# Antibody mutations against a DUF4332 domain-containing protein

Target, a DUF4332 domain-containing protein: MPSIEAIEDIGSRHQARLKAADLGSCQNLLTAGATRRGRRVISETVGVAESRVLEWVNKADLMRIRGVSTQYSALLEAVGVDSIRKLRRSRLAQLHQALLDANDSRRNPLVQRLPSHGQIKGWIGQAKRLPQLVK

Starting antibody Fv, with heavy (HC) and light (LC) chains each numbered sequentially: VH: QVQLVESGGGVVQPGRSLRLSCAASGFTFSDYVMHWVRQAPGKGLEWVAVINPDSSIKYSVDSVKGRFTISRDNSKNTLFLQMNSLRAEDTAVYYCAKLLDDDDGPYGLDVWGQGTTVTVSS VL: QSVLTQPPSVSAAPGQKVTISCSGSSSKIGVYLESWYQQLPGTAPKLLIYDASKRASGIPDRFSGSKSGTSTTLGITGLQTGDEADYYCGTTKLSTNKVVFGGGTKLTVL

In silico complex, binder last:
């Protein structure tokens, strides 16, 4: 799983504090933040609200989806799909169009190759089958 | 009634393999991080391995790395430890244990089995 | 992996108080959560204290835990002969769920 730099919402100061706690990878962030107590400890360590920590953990959880690279994760985030739960509930045609529009509207595209209809269908399917890790 | 029951221990020669099982009941096994811990005769506790609920994250103590593999079958509520290339120093009672995982805080092993004995001798 | 140091043994008379220390190096990166376990002779370990000071379900309040810096302490008041056991401190690393145990402390109730 990638570094926490894949999560756009984490500023450099917060990244430094997370790295000091050995939470500089999405895997470690997901492991620590899967429980409410773990998120409380992260919140105290970094100095942000627990709800903010949950947002970060949900984005790290998305990295469990095979084929969701750092660039594709950023694209999904840009259209508001920032958790497994939201991906699970996405409609394929609507999500595909939203990703196309979001990437094409940018001055610097987030991805060089847009995800195919089949790739997005696979992501939604995985999200529906994956066990719930974040409590 | 929350319960963990280990099995599969025995007496084996060095270099051989054993597979330990841990049957879980009384809780939703698939929700919990699970561990193996061992205790050599007359010695203290030594953590061996951990596995997360969907098996995507596994760690083991360095002394068993490459020889032991933790796994789980959530459809059967069973935790496993595959032990290959066994050595005399692996002789111990092996416990499975559940990580305490409630909303208010975790991170102690709250349920233990009674253990299964592995003896590695020539 | 951190080394956790406990005294090898402690003793006290019934009804008295005893404390068991657990100290470790704090130079390692990460957040560690502390626990205490009781192992009665011939039995599996049992969780006493988690999160440094919280009692596990069913543990009487004469067992207590505290933390100061890199050290934790298990306190047992009103000692009973049934408290004679080995006691282990343990840490769980928040980022990985890896566990380290102390060497254990044998409590003798005289």
């Amino acid at each position: 799983m990638p570094s926490i730099e894949a999560i756009e919402d984490i500023g450099s100061r917060h990244q430094a504090r997370l790295k000091a706690a050995d939470l500089g990878s999405c895997q470690n962030l997901l492991t620590a933040g899967a429980t409410r107590r773990g998120r409380r400890v992260i919140s105290e360590t970094v100095g942000v609200a627990e709800s903010r920590v949950l947002e970060w953990v949900n984005k790290a959880d998305l990295m469990r989806i095979r084929g969701v690279s750092t660039q594709y994760s950023a694209l999904l985030e840009a259209v508001g799909v920032d958790s497994i739960r939201k991906l699970r509930r996405s409609r394929l045609a609507q999500l595909h169009q939203a990703l196309l529009d979001a990437n094409d509207s940018r001055r610097n595209p987030l991805v060089q190759r847009l995800p195919s209809h089949g790739q997005i269908k696979g992501w939604i399917g995985q999200a529906k089958r994956l066990p719930q890790l974040v409590k | 009634q929350v319960q963990l029951v280990e099995s599969g221990g025995g007496v084996v020669q060095p270099g051989r393999s054993l597979r330990l099982s841990c049957a879980a009941s009384g809780f939703t096994f698939s929700d919990y991080v699970m561990h193996w811990v061992r205790q050599a005769p007359g010695k203290g506790l030594e953590w061996v391995a951990v596995i997360n609920p969907d098996s995507s994250i596994k760690y083991s103590v360095d002394s068993v790395k490459g020889r032991f593999t933790i796994s789980r079958d959530n459809s059967k509520n069973t935790l496993f430890l595959q032990m290959n290339s066994l050595r005399a120093e692996d002789t111990a009672v092996y416990y499975c244990a559940k990580l305490l995982d409630d909303d208010d805080g975790p991170y102690g092993l709250d349920v233990w089995g009674q253990g299964t004995t592995v003896t590695v001798s020539s | 992996q951190s080394v956790l140091t406990q005294p090898p043994s402690v003793s006290a008379a019934p009804g008295q108080k005893v404390t068991i220390s657990c100290s470790g190096s704090s130079s390692k990166i990460g957040v560690y959560l502390e626990s205490w376990y009781q192992q009665l002779p011939g039995t599996a370990p049992k969780l006493l204290i988690y999160d440094a000071s919280k009692r596990a379900s069913g543990i009487p309040d004469r067992f207590s835990g505290s933390k100061s810096g890199t050290s934790t302490t298990l306190g047992i008041t009103g000692l009973q002969t049934g408290d004679e056991a080995d006691y282990y401190c343990g840490t769980t690393k928040l980022s990985t769920n890896k566990v380290v145990f102390g060497g254990g402390t044998k409590l003798t109730v005289l």

All structures and binding outcomes here are computed predictions, not measurements.

## Trial 1: HC D101G

Is predicted binding gained or reduced with HC D101G?

Result: Reduced. In CDR-H3, HC D101 forms a salt bridge with target K135, which glycine cannot replace. HC D31 also loses its hydrogen bond to that lysine, and HC D54 its salt bridge to target R64. New contacts elsewhere apparently fail to compensate. The starting design remains the reference, meaning the best design so far, on which each trial builds.

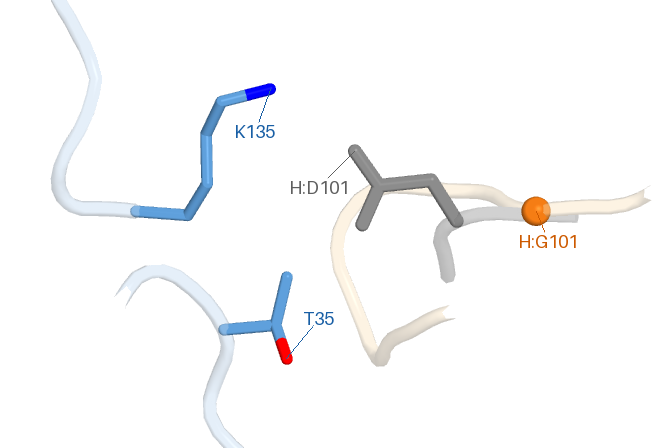
HC D101G near target T35 and K135, with the old side chain gray, the new one orange and target residues blue. Only one of the repeated predictions is pictured each time, with dashes for its possible hydrogen bonds; only those that persist from model to model count as bonds in the text.

## Trial 2: HC D101G + LC K98R

Does HC D101G + LC K98R outperform the reference in modelled binding?

Result: No, it underperforms. The salt bridges to target K135 and R64 disappear again. Neither lysine nor arginine at LC 98 touches the target steadily, so the glycine probably explains the decline.

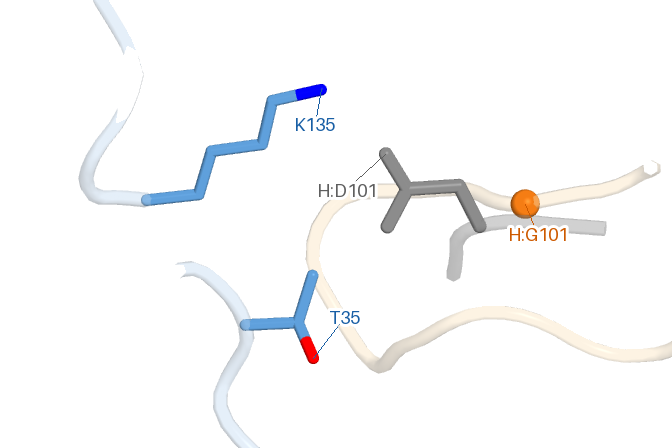
HC D101G beside target T35 and K135.

## Trial 3: LC D51R + LC K93D

Up, down or flat: predicted binding after LC D51R + LC K93D?

Result: Far down. In the reference, LC D51 in CDR-L2 pairs with target R37, and LC K93 in CDR-L3 with target D22. The variant cannot be placed reliably. Both mutations reverse a charge and plausibly turn attraction into repulsion, though their shares are unknown.

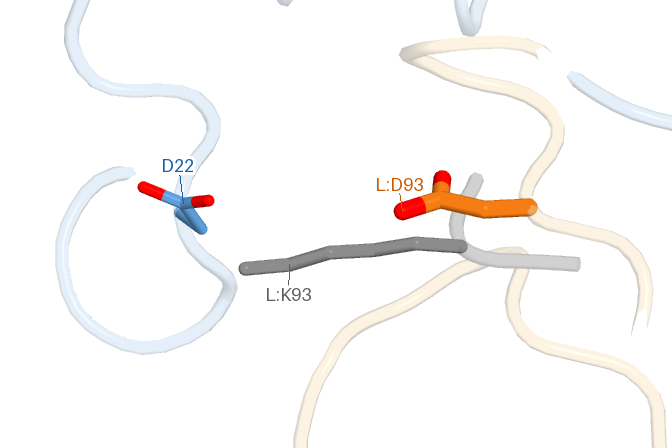
LC K93D beside target D22.

## Trial 4: HC D101N + HC P106Y + LC K28N

Would HC D101N + HC P106Y + LC K28N hurt how this antibody sticks to the target?

Result: No, it is predicted to help, and all three mutations enter the reference. HC N101 only grazes target K135, HC Y106 loses proline's packing on target R37, and LC 28 has no steady contact before or after. Although other heavy-chain contacts also vanish, HC D104 gains a backbone hydrogen bond with target R37, and LC V31 settles against target V41. Both gains also appear in trial 1, so the contacts do not explain the improvement.

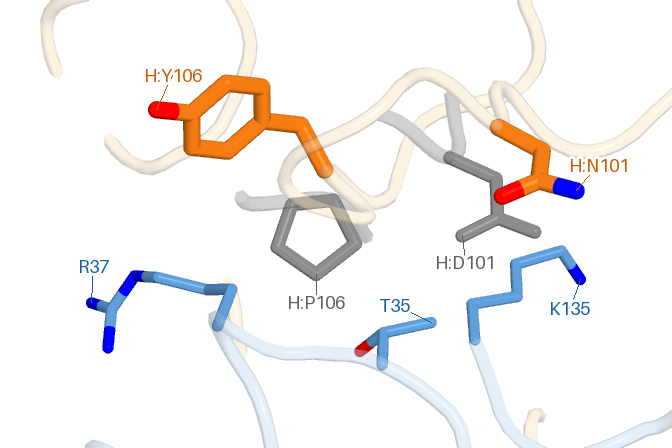
HC P106Y + HC D101N with target T35, R37 and K135.

## Trial 5: LC S95H

Is modelled binding gained or reduced with LC S95H?

Result: Greatly reduced. LC S95 in CDR-L3 hydrogen-bonds to target D22 and nestles against target D22 and N28. With histidine, no dependable complex emerges, suggesting that the ring does not fit where serine does.

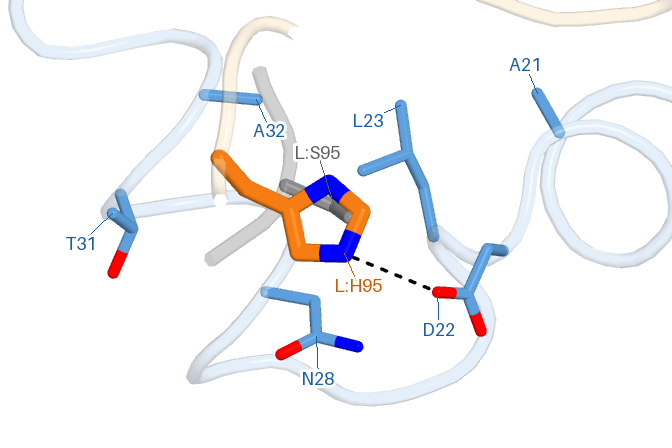
LC S95H among target D22, L23, N28 and A32.

## Trial 6: HC Y106W + LC D51A + LC S95G

Is HC Y106W + LC D51A + LC S95G expected to bind better than the reference?

Result: No, far worse, and its placement is uncertain. Alanine removes the charge that pairs with target R37, and glycine the hydroxyl that bonds to target D22. HC Y106 has no steady contact to lose, making the light-chain mutations the likelier causes.

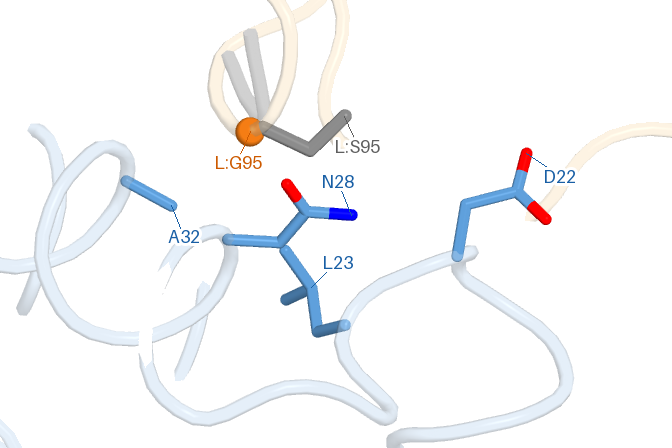
LC S95G with target D22, L23, N28 and A32.

## Trial 7: HC N101G + LC K93P

Does computed binding go up, go down or stay flat after HC N101G + LC K93P?

Result: Sharply down, with no trustworthy bound structure. HC N101 has little contact to give up, whereas LC K93 both packs against and pairs with target D22. Proline removes that charge and may distort CDR-L3, though the glycine could contribute too.

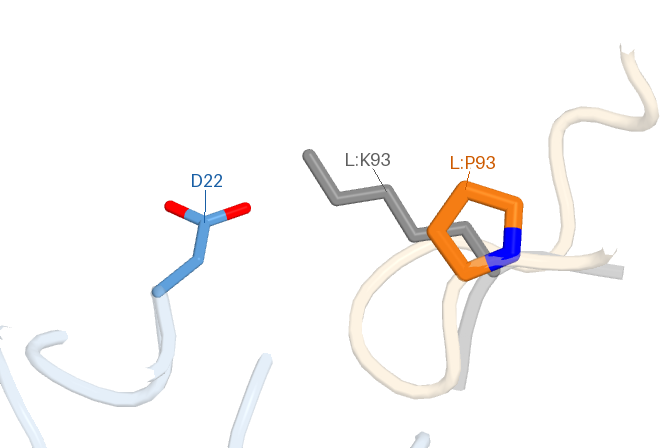
LC K93P next to target D22.

## Trial 8: HC D54F + LC D51Q + LC K93R

Would HC D54F + LC D51Q + LC K93R weaken the antibody's hold?

Result: Yes, it is predicted to hurt. In CDR-H2, HC F54 keeps contact with target P131 and adds target L133, but forfeits the salt bridge to target R64. LC Q51 still lies against target R37 without pairing charges, while LC R93 preserves the bridge to target D22. The lost bridges plausibly outweigh new CDR-H3 contacts with target R36 and K135.

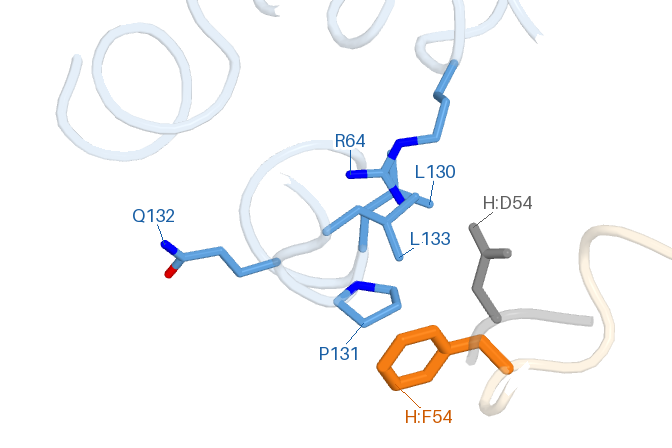
HC D54F near target R64, P131 and L133.

## Trial 9: HC Y106L + LC V31A

Is predicted binding gained or reduced with HC Y106L + LC V31A?

Result: Neither; it is about the same, and the reference stays. HC L106 gains packing on target R37, and heavy-chain contacts with target L133 and K135 return. In CDR-L1, the shorter LC A31 only brushes target V41, where valine packs. These changes may offset each other.

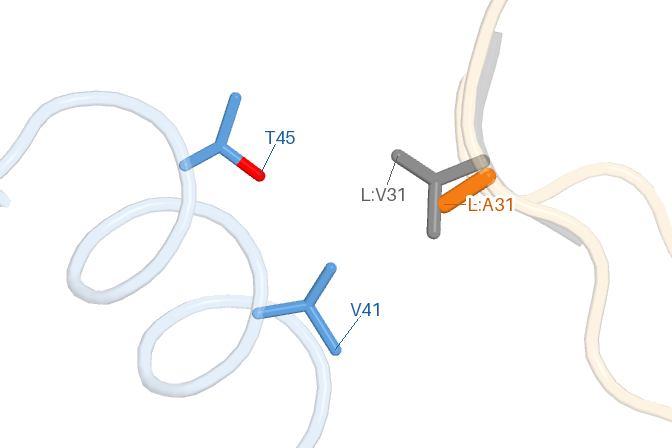
LC V31A with target V41 and T45.

## Trial 10: LC L94Y

Does LC L94Y outperform the reference in computed binding?

Result: No, it underperforms badly. LC L94 rests on a helical patch formed by target A32, G38 and V41. The variant finds no reliable position, perhaps because tyrosine is too long and polar for this nonpolar spot.

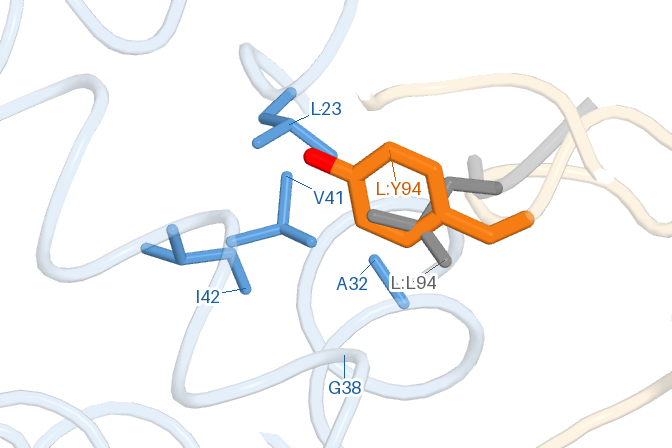
LC L94Y among target A32, G38 and V41.

## Trial 11: HC N101D + HC Y107F + LC S95G

Up, down or flat: modelled binding after HC N101D + HC Y107F + LC S95G?

Result: Far down, leaving the bound arrangement unresolved. HC N101 and HC Y107 have little or no target contact in the reference, while LC S95 bonds to target D22. Glycine at LC 95 also features in trial 6, which makes it the leading suspect, although neither trial isolates it.

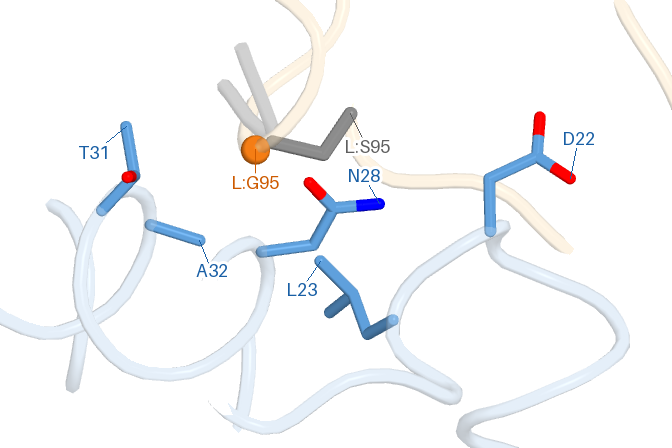
LC S95G near target D22, N28 and T31.

## Trial 12: LC S95N

Would LC S95N hurt attachment to the target?

Result: Yes, it is predicted to hurt greatly. Asparagine can form hydrogen bonds, yet no convincing complex results. Polarity alone seems insufficient, and the space by target D22 and N28 may require serine's short reach.

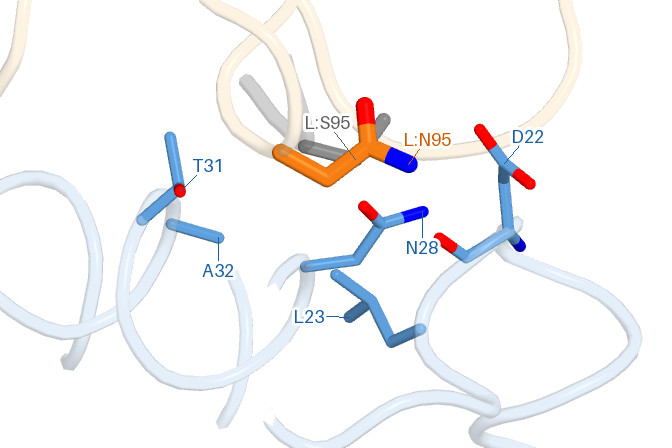
LC S95N, laid onto the earlier design's pose, near target D22 and N28.

## Trial 13: HC I57L

Is computed binding gained or reduced with HC I57L?

Result: Gained, and HC L57 joins the reference. Both side chains at this CDR-H2 position lie against target Q27, so the contacts leave the gain unexplained. Leucine branches farther from the backbone and may simply fit more comfortably.

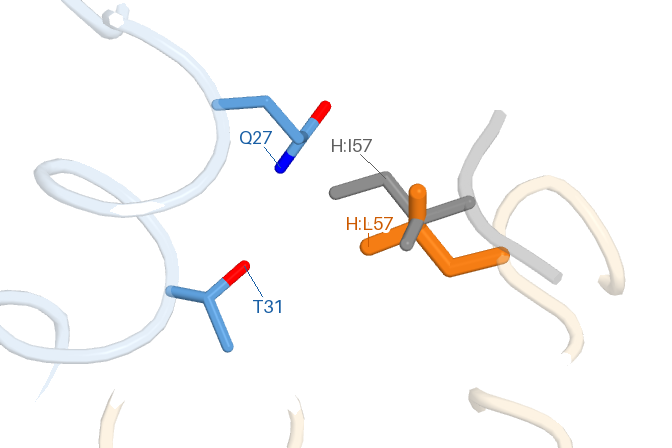
HC I57L beside target Q27 and T31.

## Trial 14: HC D104E + LC L94S

Does HC D104E + LC L94S beat the reference in predicted binding?

Result: No, it falls far short and has no dependable placement. HC D104 bonds to target R36 and R37 through its backbone, which glutamate could in principle do too. Serine removes the hydrophobic bulk that meets target A32, G38 and V41, the likelier but unproven cause.

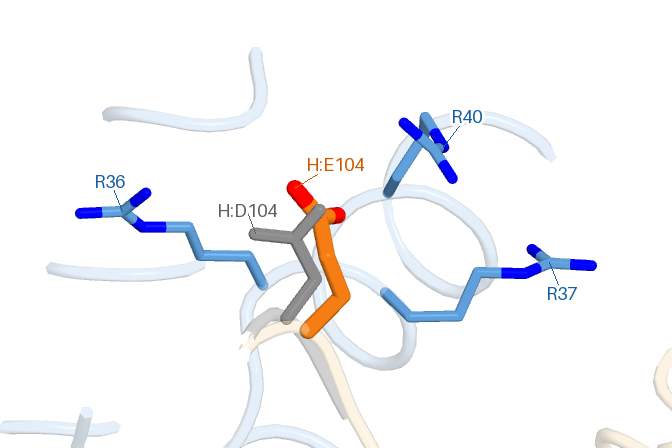
HC D104E with target R36, R37 and R40.

## Trial 15: HC Y107L + LC S95R

Up, down or flat: expected binding after HC Y107L + LC S95R?

Result: Steeply down, with the complex poorly defined. In the current reference, HC Y107 leans on target R37, so losing its ring may matter. Arginine at LC 95 could in principle pair with target D22, but is probably too large for serine's site.

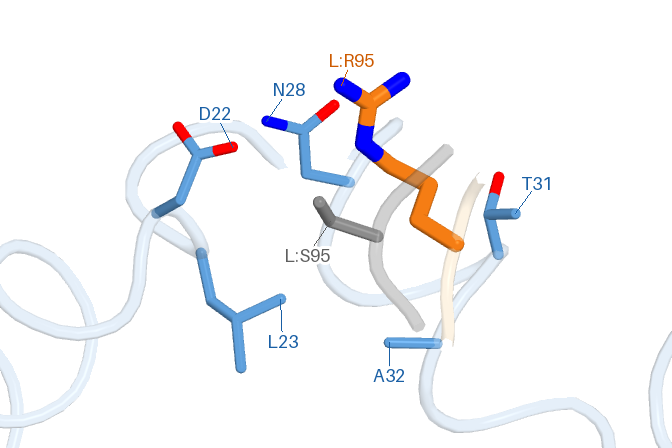
LC S95R among target D22, L23 and N28.

## Trial 16: LC Y32H + LC N97F

Would LC Y32H + LC N97F loosen the antibody's grip?

Result: No, it is predicted to help, and both mutations are carried forward. LC F97 packs against target T31, which asparagine scarcely reaches. LC V31 adds contact with target I42, while LC L94 loses target G38. LC 32 makes no steady contact either way. The added packing may explain the gain, but neither mutation is tested alone.

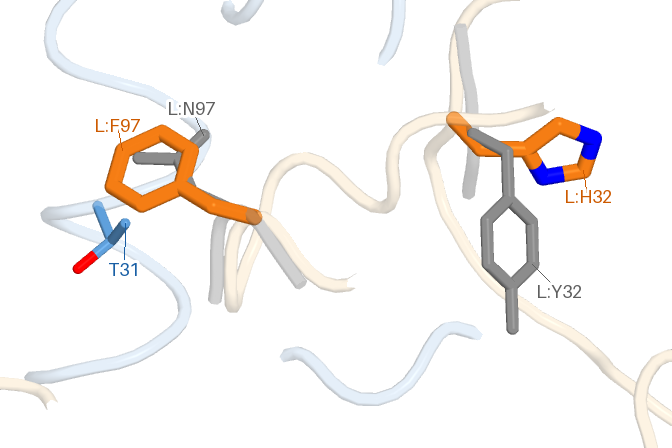
LC N97F + LC Y32H with target T31.

## Trial 17: LC L94N

Is predicted binding gained or reduced with LC L94N?

Result: Greatly reduced. LC L94 still rests on target A32 in the reference, and the variant cannot be positioned with confidence. Asparagine is roughly leucine-shaped but polar, suggesting that this site needs hydrophobic character as well as suitable size.

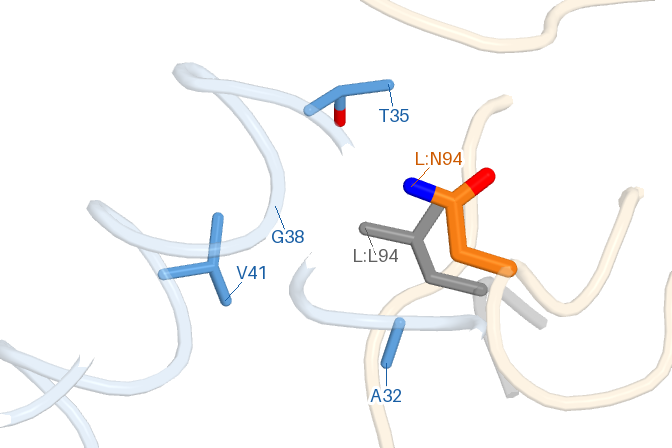
LC L94N near target A32, T35, G38 and V41.

## What the predictions favor

The best design comes from trial 16 and is predicted to bind far better than the start, with a confidently modelled interface. It carries HC I57L + HC D101N + HC P106Y + LC K28N + LC Y32H + LC N97F.

Final sequence: VH: QVQLVESGGGVVQPGRSLRLSCAASGFTFSDYVMHWVRQAPGKGLEWVAVINPDSSLKYSVDSVKGRFTISRDNSKNTLFLQMNSLRAEDTAVYYCAKLLNDDDGYYGLDVWGQGTTVTVSS VL: QSVLTQPPSVSAAPGQKVTISCSGSSSNIGVHLESWYQQLPGTAPKLLIYDASKRASGIPDRFSGSKSGTSTTLGITGLQTGDEADYYCGTTKLSTFKVVFGGGTKLTVL

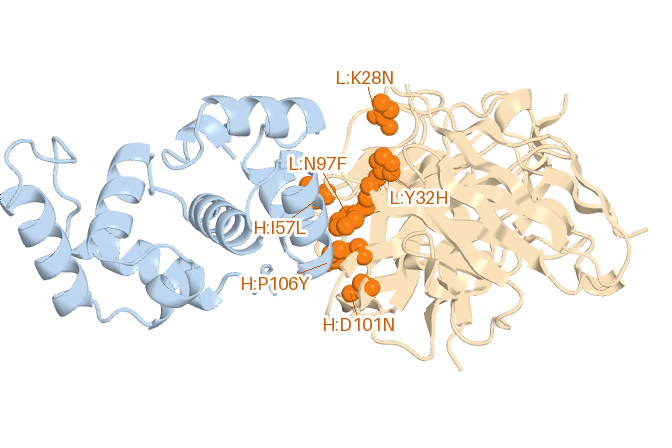
The final complex, with the target pale blue, the antibody pale orange and side chains that differ from the start as orange spheres.

The predictions favor a closely fitted CDR-L3, most clearly a hydrophobic leucine at LC 94 against target A32 and a small serine at LC 95 beside target N28. They also favor complementary charges, positive at LC 93 for target D22 and negative at LC 51 for target R37, though that evidence comes from combined mutations.

Around this core, the favored design sets nonpolar side chains against the target: HC L57 on target Q27, LC F97 on target T31, and LC V31 on target L23, V41, I42 and T45. HC D104 bonds to the backbone of target R36 and R37 and forms a salt bridge with the former. HC Y107 and LC L33 pack against target R37, and HC Y106 now meets target T35.

The changes to avoid are reversing or neutralizing the light chain's paired charges, placing polar or oversized residues at LC 94, and enlarging or removing the side chain at LC 95.